The binder covers a surface of a PPOX class F420-dependent enzyme made up of a charged helix near the N-terminus, the loop that follows it, an arginine on a nearby strand, and a helix-loop-helix stretch later in the chain. The binder is an antibody Fv, and numbering runs sequentially along each chain.

Target: MSEKLKDLLDSPVFGTVATLQPDGSPHQSVVWVGRDADDLFFVTGVDKRKIRNLRPDPRLSVSVNPPDEPYGYAVISGTARFESAGSRRRMDELAVKYTGLTYAEHNPEVYRSLPELVTVHLTPEKIAARFL

Starting design: VH: EVQLVESGGGLVQPGGSLRLSCAASGFTFSNYNMHWVRQAPGKGLEWVAATHPQFGKTTYADSVKGRFTISADTSKNTAYLQMNSLRAEDTAVYYCARTKEYSGNTFGYWGQGTLVTVSS VL: DIQMTQSPSSLSASVGDRVTITCRASQSIFKLLAWYQQKPGKAPKLLIYSADRLQSGVPSRFSGSRSGTDFTLTISSLQPEDFATYYCQQGFSGGTFGQGTKVEIK

The predicted pose of the binder on its target:
């Protein structure tokens, strides 16, 4: 993973996640993204469509765009790895990145009612990037 | 250029009150979190308080909760620290700081500080 | 509150030496750690953010690393202008600082 891509993933860009539905059709959704060394990750509810798609078919891609370069992009593709333990703390890592507050600090009532979370880790197998 | 200028420091008796100001320029003030960090003479740095104007939230160190209030006036590009019930241990140089982008609550920009002395 | 344990409290070294300063967080702060340099009478200056990212304008002899909750600042070849006090700071919740490390040049 290049230093420019690390810079982009560390910025407040939103990731568009593509997964495959059981019938082979695409599904997309928007997530906060984090970087852990050369991997990227996101956190979501265990029952979300993207998670239901990834369990039987773990192939995914994540697209990110620099906000100040309209032709710039990176698409990172690979296979999902799931981490259940510590996913609330991973969500807080992302919340601090994007807001400066943990989820509990931002909205303690919503935090207490959050569903079970899972972390999706992606080690890049392919990277397509232009104009970063 | 980002600039932060603290003012309002001075000598105050224990139990007294003081209001610090941090005048900001060179960035869109409402988009950033502002912090106060203090340093007692000959001592290390101590985080005091933060304001997160995009979310209407404030956070405080335990040592100042209930006594200090952080606020911001976006029309004046100014953060404030209202300090009540001051104690001798509040004697310090007070810095305002703005966060480094997307690094959590870490500080890319600092003012030069204003001295608060709490003494009888 | 998250506690940051910084060591050593002071050290003496010669120009050209490699200097290493460590911090340990009392709980996970992920990579949300910064290192600052402070000279007497001056505001702190950000050196390293996100554990290992070099702030713009900071010499490349400064570097940071992370292993779990253990964090290290390294100065690869100490220069006379590096005489200062260094602080680590967690940026996860609040903003707790380590106690500082005074670096003295022999």

At the start, the heavy-chain loops lie over target Ser11, Pro12, Thr99 to Leu101 and His106. The light-chain loops meet target Asp7, Asp10 and several residues from Arg89 to Glu105. All structures and binding outcomes here are computed by a model, and none is measured. Each round mutates the parent, meaning the best design so far.

## Round 1: heavy-chain Y102L

Q: What does heavy-chain Y102L do in CDR-H3?

A: It is predicted to improve binding and becomes the parent. Tyr102 lies against target Ser11 and Pro12, whereas leucine only grazes Pro12. However, heavy-chain Glu101 now meets Pro12, and heavy-chain Ser103 hydrogen-bonds to the backbone of target Lys97 and Tyr98. Removing the ring may let the rest of the loop settle more closely.

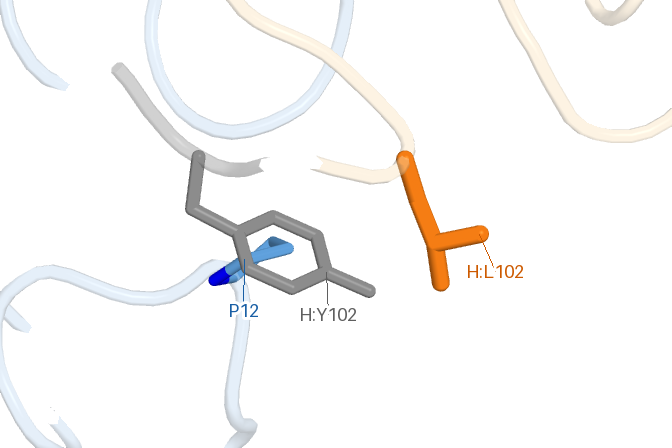
Heavy-chain Y102L near target Pro12, with the old binder laid onto the new pose, the old side chain gray, the new one orange and the target blue. Here and below, any dashes link polar atoms that lie close in one sampled model; a bond that most other predictions lack is treated as absent in the text.

## Round 2: heavy-chain N105S

Q: How does heavy-chain N105S, also in CDR-H3, fare?

A: The calculation strongly disfavors it, so the parent stays. Asn105 rests on target Gly100 and hydrogen-bonds to its backbone, while the shorter serine hardly reaches it. Heavy-chain His52 gains a hydrogen bond to the target Thr99 backbone, but heavy-chain Lys57 and light-chain Ser93 lose theirs to target His106 and Glu105, respectively.

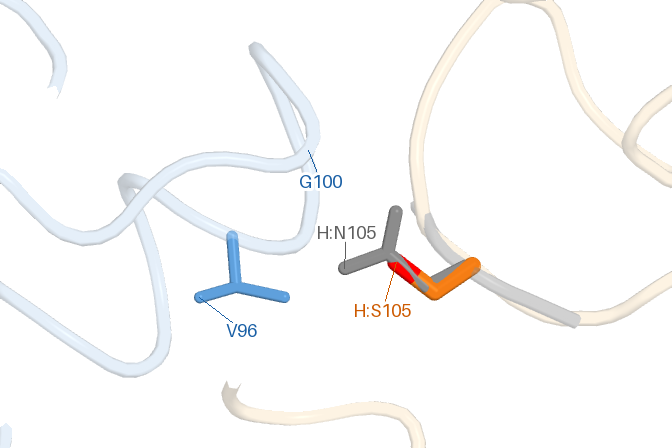
Heavy-chain N105S beside target Val96 and Gly100.

## Round 3: light-chain K31Y

Q: What follows from light-chain K31Y in CDR-L1?

A: The variant is far less likely to bind, by the model, and is dropped. Lys31 forms a salt bridge with target Asp10 and a hydrogen bond to the backbone of target Arg35, despite that residue's like charge. The variant cannot be placed reliably, so the lost charge pairing is only a plausible cause.

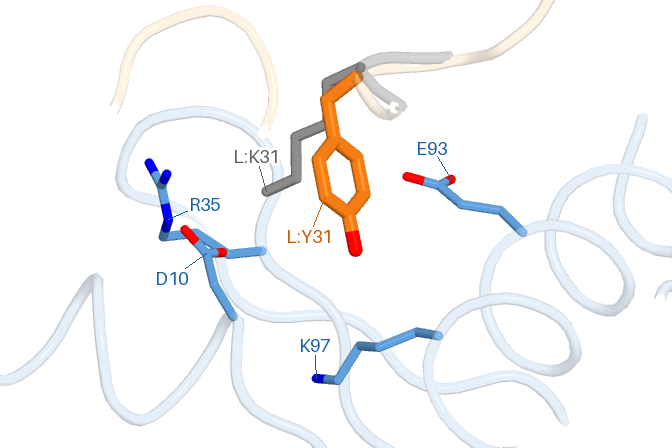
Light-chain K31Y laid onto the parent's pose, near target Asp10, Arg35, Glu93 and Lys97.

## Round 4: heavy-chain N33Y, light-chain F30N

Q: What if heavy-chain N33Y in CDR-H1 comes with light-chain F30N in CDR-L1?

A: The pair is predicted to impair binding greatly, and neither is kept. In the parent, heavy-chain Asn33 hydrogen-bonds to the target Thr99 backbone, and light-chain Phe30 lies against target Arg89 and Glu93. The variant has no dependable pose, and the effects of its mutations cannot be separated.

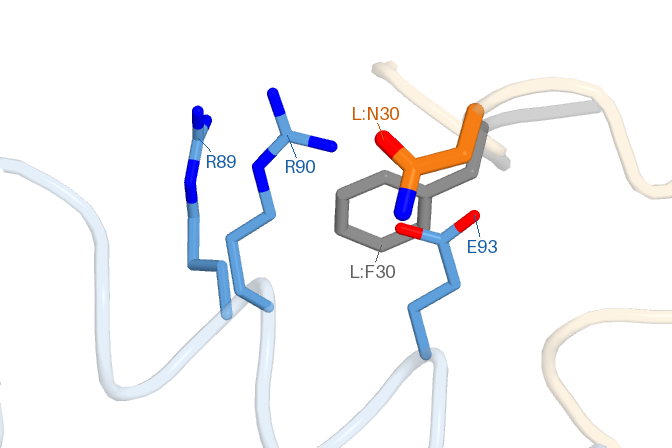
Light-chain F30N laid onto the parent's pose, near target Arg89, Arg90 and Glu93.

## Round 5: light-chain F30Y

Q: What does adding a hydroxyl through light-chain F30Y do?

A: It is heavily disfavored by the calculation and discarded. Phe30 probably uses the nonpolar stems of target Arg89 and Glu93, where a polar tip may fit poorly. With the variant's placement uncertain, no contacts confirm this.

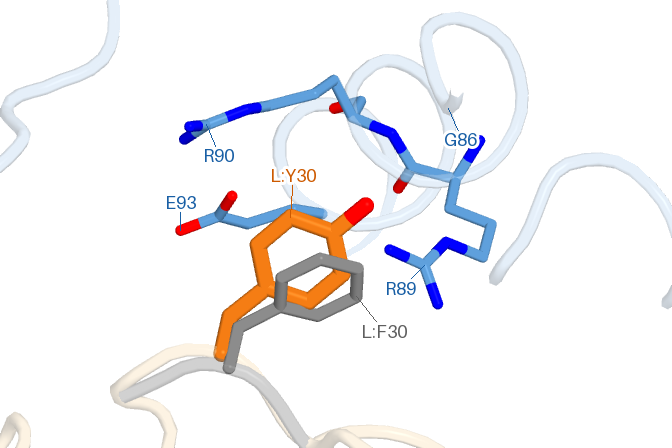
Light-chain F30Y laid onto the parent's pose, near target Gly86, Arg89, Arg90 and Glu93.

## Round 6: heavy-chain N105I

Q: How does the hydrophobic mutation heavy-chain N105I fare?

A: By the model, binding becomes much less likely, and the parent stands. No reliable pose emerges, but isoleucine's side chain cannot make asparagine's hydrogen bond to target Gly100. Together with the serine result, this suggests that the position needs both reach and polarity.

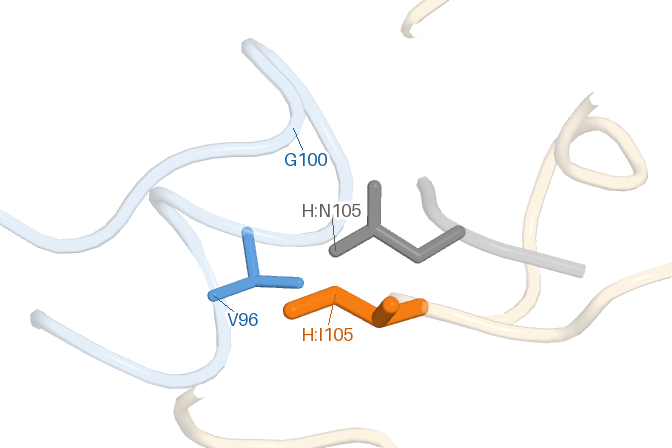
Heavy-chain N105I beside target Val96 and Gly100.

## Round 7: light-chain R53K

Q: What is the effect of light-chain R53K in CDR-L2?

A: It is predicted to impair binding severely and is not kept. In the parent, Arg53 forms salt bridges with target Glu3, Asp7 and Asp10 and hydrogen-bonds to the Glu3 backbone. It also leans on target Lys6 and lies near target Arg35, both positive. The variant's pose is unresolved, but lysine may be unable to span the acidic patch as arginine's broad guanidinium group does.

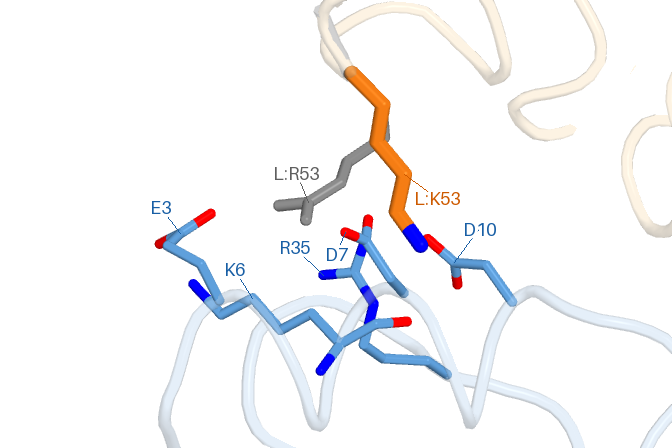
Light-chain R53K laid onto the parent's pose, near target Glu3, Lys6, Asp7, Asp10 and Arg35.

## Round 8: light-chain R53N and G94S

Q: What happens when light-chain R53N joins light-chain G94S in CDR-L3?

A: The calculation strongly disfavors the pair, and both are dropped. Asparagine lacks the charge that Arg53 offers the acidic helix, while Gly94 only brushes target Glu105. Lost salt bridges are a reasonable suspect, but there is no trustworthy pose and neither mutation is tested alone.

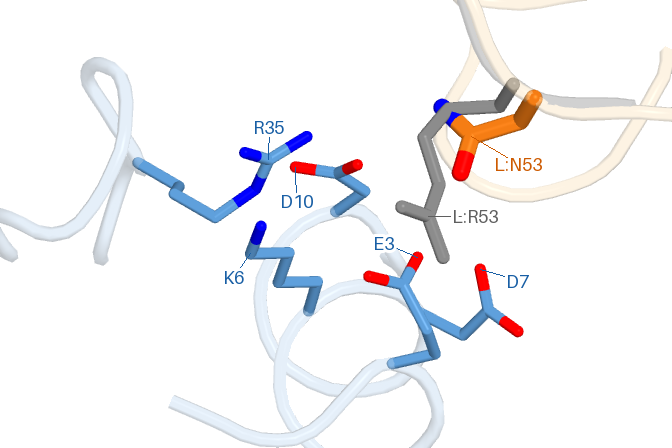
Light-chain R53N laid onto the parent's pose, near target Glu3, Lys6, Asp7, Asp10 and Arg35.

## Round 9: heavy-chain N33T

Q: What does heavy-chain N33T do?

A: Predicted binding is about unchanged, and the parent keeps Asn33. Threonine gives up the hydrogen bond to target Thr99 and makes no lasting contact, while heavy-chain Glu101 leaves target Pro12. That hydrogen bond therefore seems dispensable.

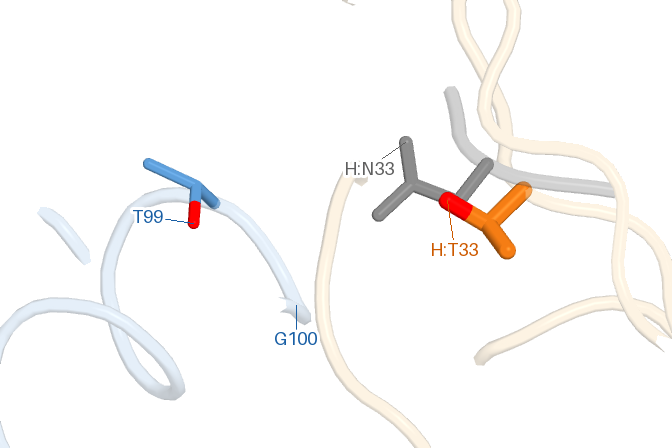
Heavy-chain N33T beside target Thr99 and Gly100.

## Round 10: light-chain F30K

Q: How does a positive charge from light-chain F30K fare?

A: This variant is much less likely to bind, by the model, and is set aside. Lysine could in principle pair with target Glu93, but it removes the ring and brings a like charge toward target Arg89. No pose is reliable, though all the replacements tried are consistent with a preference for a nonpolar ring.

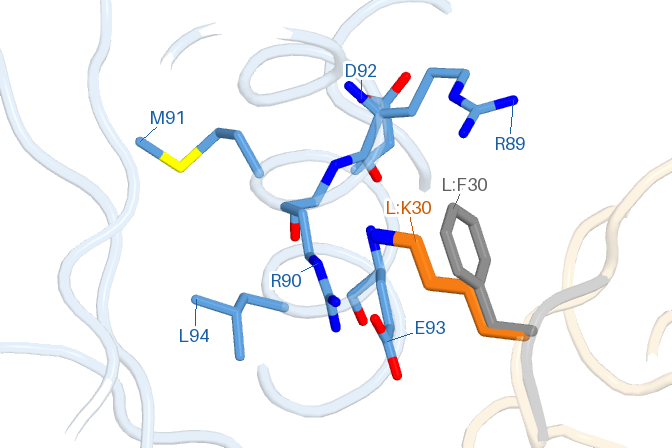
Light-chain F30K laid onto the parent's pose, near target Arg89 through Leu94.

## Round 11: heavy-chain N33F

Q: What comes of an aromatic ring, through heavy-chain N33F?

A: It is predicted to impair binding greatly, so Asn33 stays. Phe33 trades the hydrogen bond to target Thr99 for packing against target Gly100 and Leu101. Heavy-chain His52 loses those same partners, and heavy-chain Phe55 loses Thr99. A large ring seems to crowd out its neighbors, which also fits the threonine and tyrosine rounds at this position.

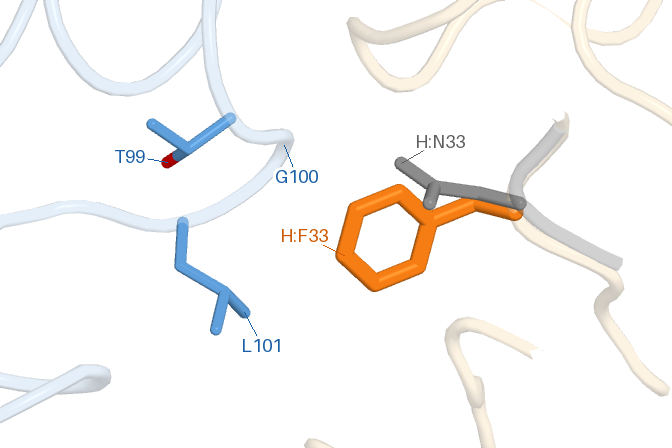
Heavy-chain N33F beside target Thr99, Gly100 and Leu101.

## Round 12: heavy-chain H52Y

Q: What does heavy-chain H52Y do in CDR-H2?

A: It is favored by the calculation and joins Y102L in the parent. Both histidine and tyrosine sit against target Gly100 and Leu101, so the contacts do not explain the gain. The larger ring may cover this part of the loop more fully, since glycine leaves its backbone exposed.

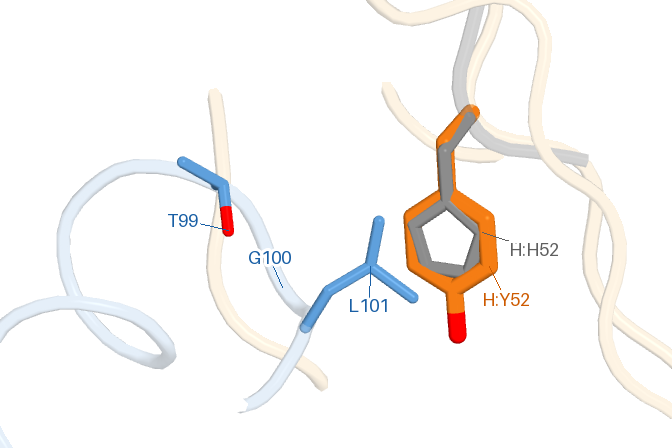
Heavy-chain H52Y beside target Thr99, Gly100 and Leu101.

## Round 13: light-chain L32W

Q: How does light-chain L32W in CDR-L1 fare?

A: Binding is less likely, by the model, and Leu32 remains. Tryptophan keeps leucine's contact with target Val96, reaches target Lys97 and hydrogen-bonds to the target Glu93 backbone. Heavy-chain Leu102 also picks up target Ser11, and light-chain Arg53 pairs with target Asp10. However, heavy-chain Ser103 loses its hydrogen bonds to target Lys97 and Tyr98 and its packing against Tyr98, which may outweigh those additions.

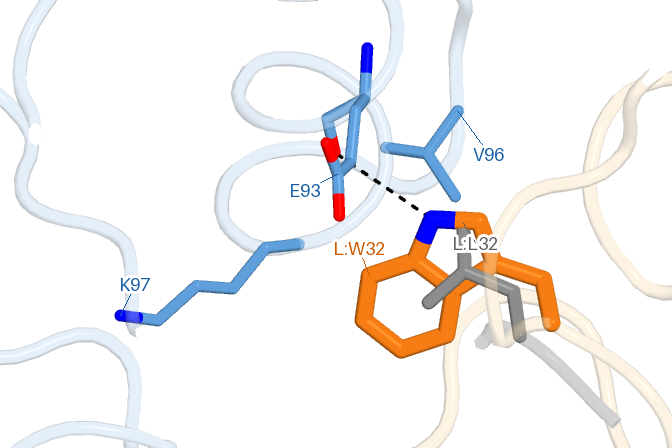
Light-chain L32W beside target Glu93, Val96 and Lys97.

## Round 14: heavy-chain Y52N

Q: What is the effect of heavy-chain Y52N?

A: The calculation sharply disfavors it, and Tyr52 is retained. Asparagine hydrogen-bonds to the target Thr99 backbone but no longer covers target Gly100 and Leu101. Ring packing appears to be worth more here than that polar contact.

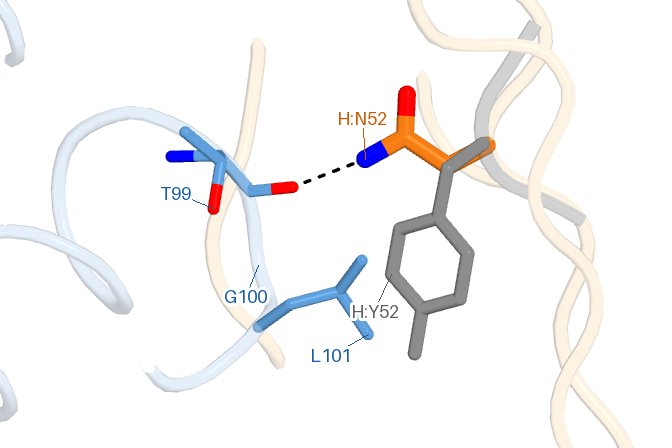
Heavy-chain Y52N beside target Thr99, Gly100 and Leu101.

## Round 15: heavy-chain Y52N and F55Y

Q: What if heavy-chain Y52N comes with heavy-chain F55Y, also in CDR-H2?

A: Together they are predicted to impair binding greatly, and the parent stays. Asn52 again exchanges packing for a hydrogen bond to target Thr99. Tyr55 lies against target Thr99 and His106 as phenylalanine does, and light-chain Arg53 gains a salt bridge to target Asp10. Round 14 suggests that Y52N is enough to explain the loss.

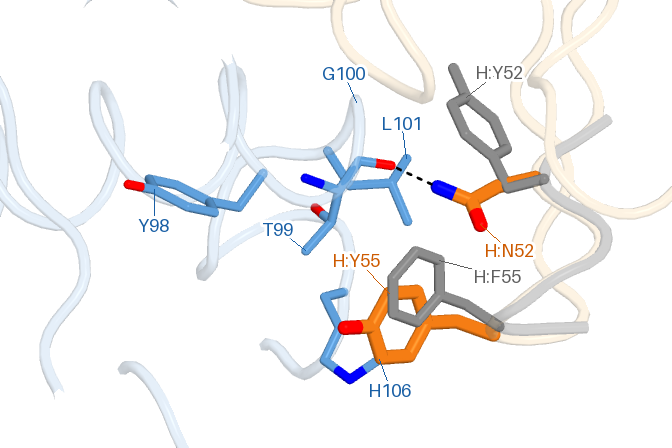
Heavy-chain Y52N and F55Y beside target Tyr98 through Leu101 and His106.

## Round 16: heavy-chain L102R, light-chain G95L

Q: What happens with heavy-chain L102R in CDR-H3 plus light-chain G95L in CDR-L3?

A: The variant is more likely to bind, by the model, and both mutations are kept. Where Leu102 only grazes target Pro12, arginine rests against it and hydrogen-bonds to its backbone. Heavy-chain Gly104 also gains a backbone-to-backbone hydrogen bond with target Lys97. Light-chain position 95 has no persistent target contact before or after, but it could act indirectly, so the credit belongs to the pair.

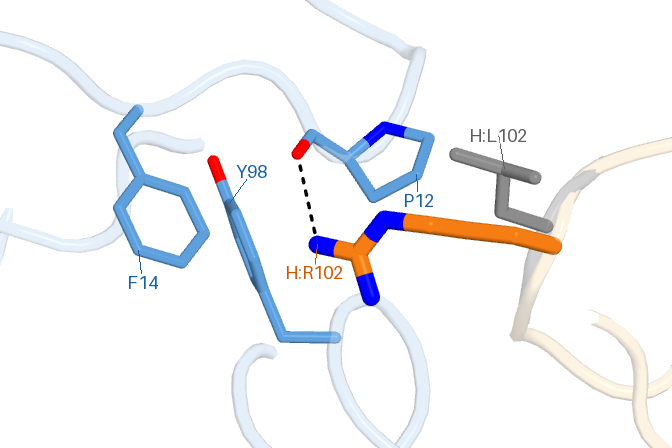
Heavy-chain L102R beside target Pro12, Phe14 and Tyr98.

## The resulting design

The best design overall: VH: EVQLVESGGGLVQPGGSLRLSCAASGFTFSNYNMHWVRQAPGKGLEWVAATYPQFGKTTYADSVKGRFTISADTSKNTAYLQMNSLRAEDTAVYYCARTKERSGNTFGYWGQGTLVTVSS VL: DIQMTQSPSSLSASVGDRVTITCRASQSIFKLLAWYQQKPGKAPKLLIYSADRLQSGVPSRFSGSRSGTDFTLTISSLQPEDFATYYCQQGFSGLTFGQGTKVEIK

It differs from the start by heavy-chain H52Y and Y102R and light-chain G95L. The calculation favors it by a wide margin over the starting design, and its interface is predicted with confidence.

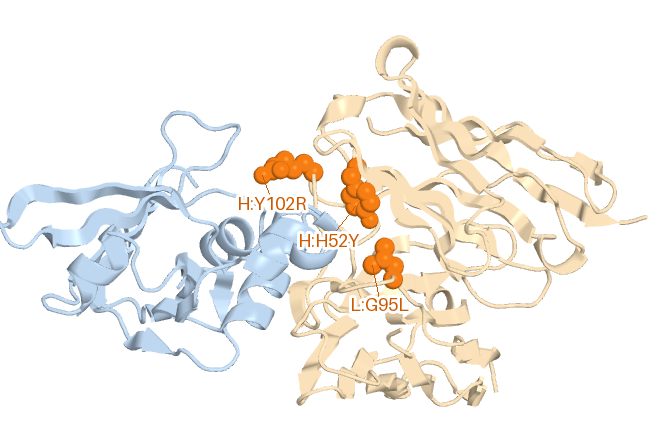
The whole final complex, with the target pale blue, the binder pale orange and the side chains that differ from the start as orange spheres.

## What this target wants

On the heavy-chain side, the predictions favor rings and hydrogen bonds directed at the target's exposed backbone. Tyr52 covers target Gly100 and Leu101, and Phe55 lies on target Thr99 and His106. Ser103, Gly104 and Asn105 bond to the target backbone between Val96 and Gly100, with asparagine preferred to serine or isoleucine at 105. Position 33 does best with a small side chain. At 102, leucine is preferred to tyrosine, and arginine does better still when accompanied by light-chain G95L.

On the light-chain side, the predictions favor positive charges facing the target's acidic N-terminal helix, namely Lys31 and specifically arginine at 53. Nonpolar side chains meet the target helix from Arg89 to Val96: Phe30, Leu32 and the untested Phe92.

The predictions argue against removing those charges, putting polar groups at light-chain 30, or giving up the ring at heavy-chain 52. They also disfavor bulky rings at heavy-chain 33 and light-chain 32, where new contacts come with the loss of others.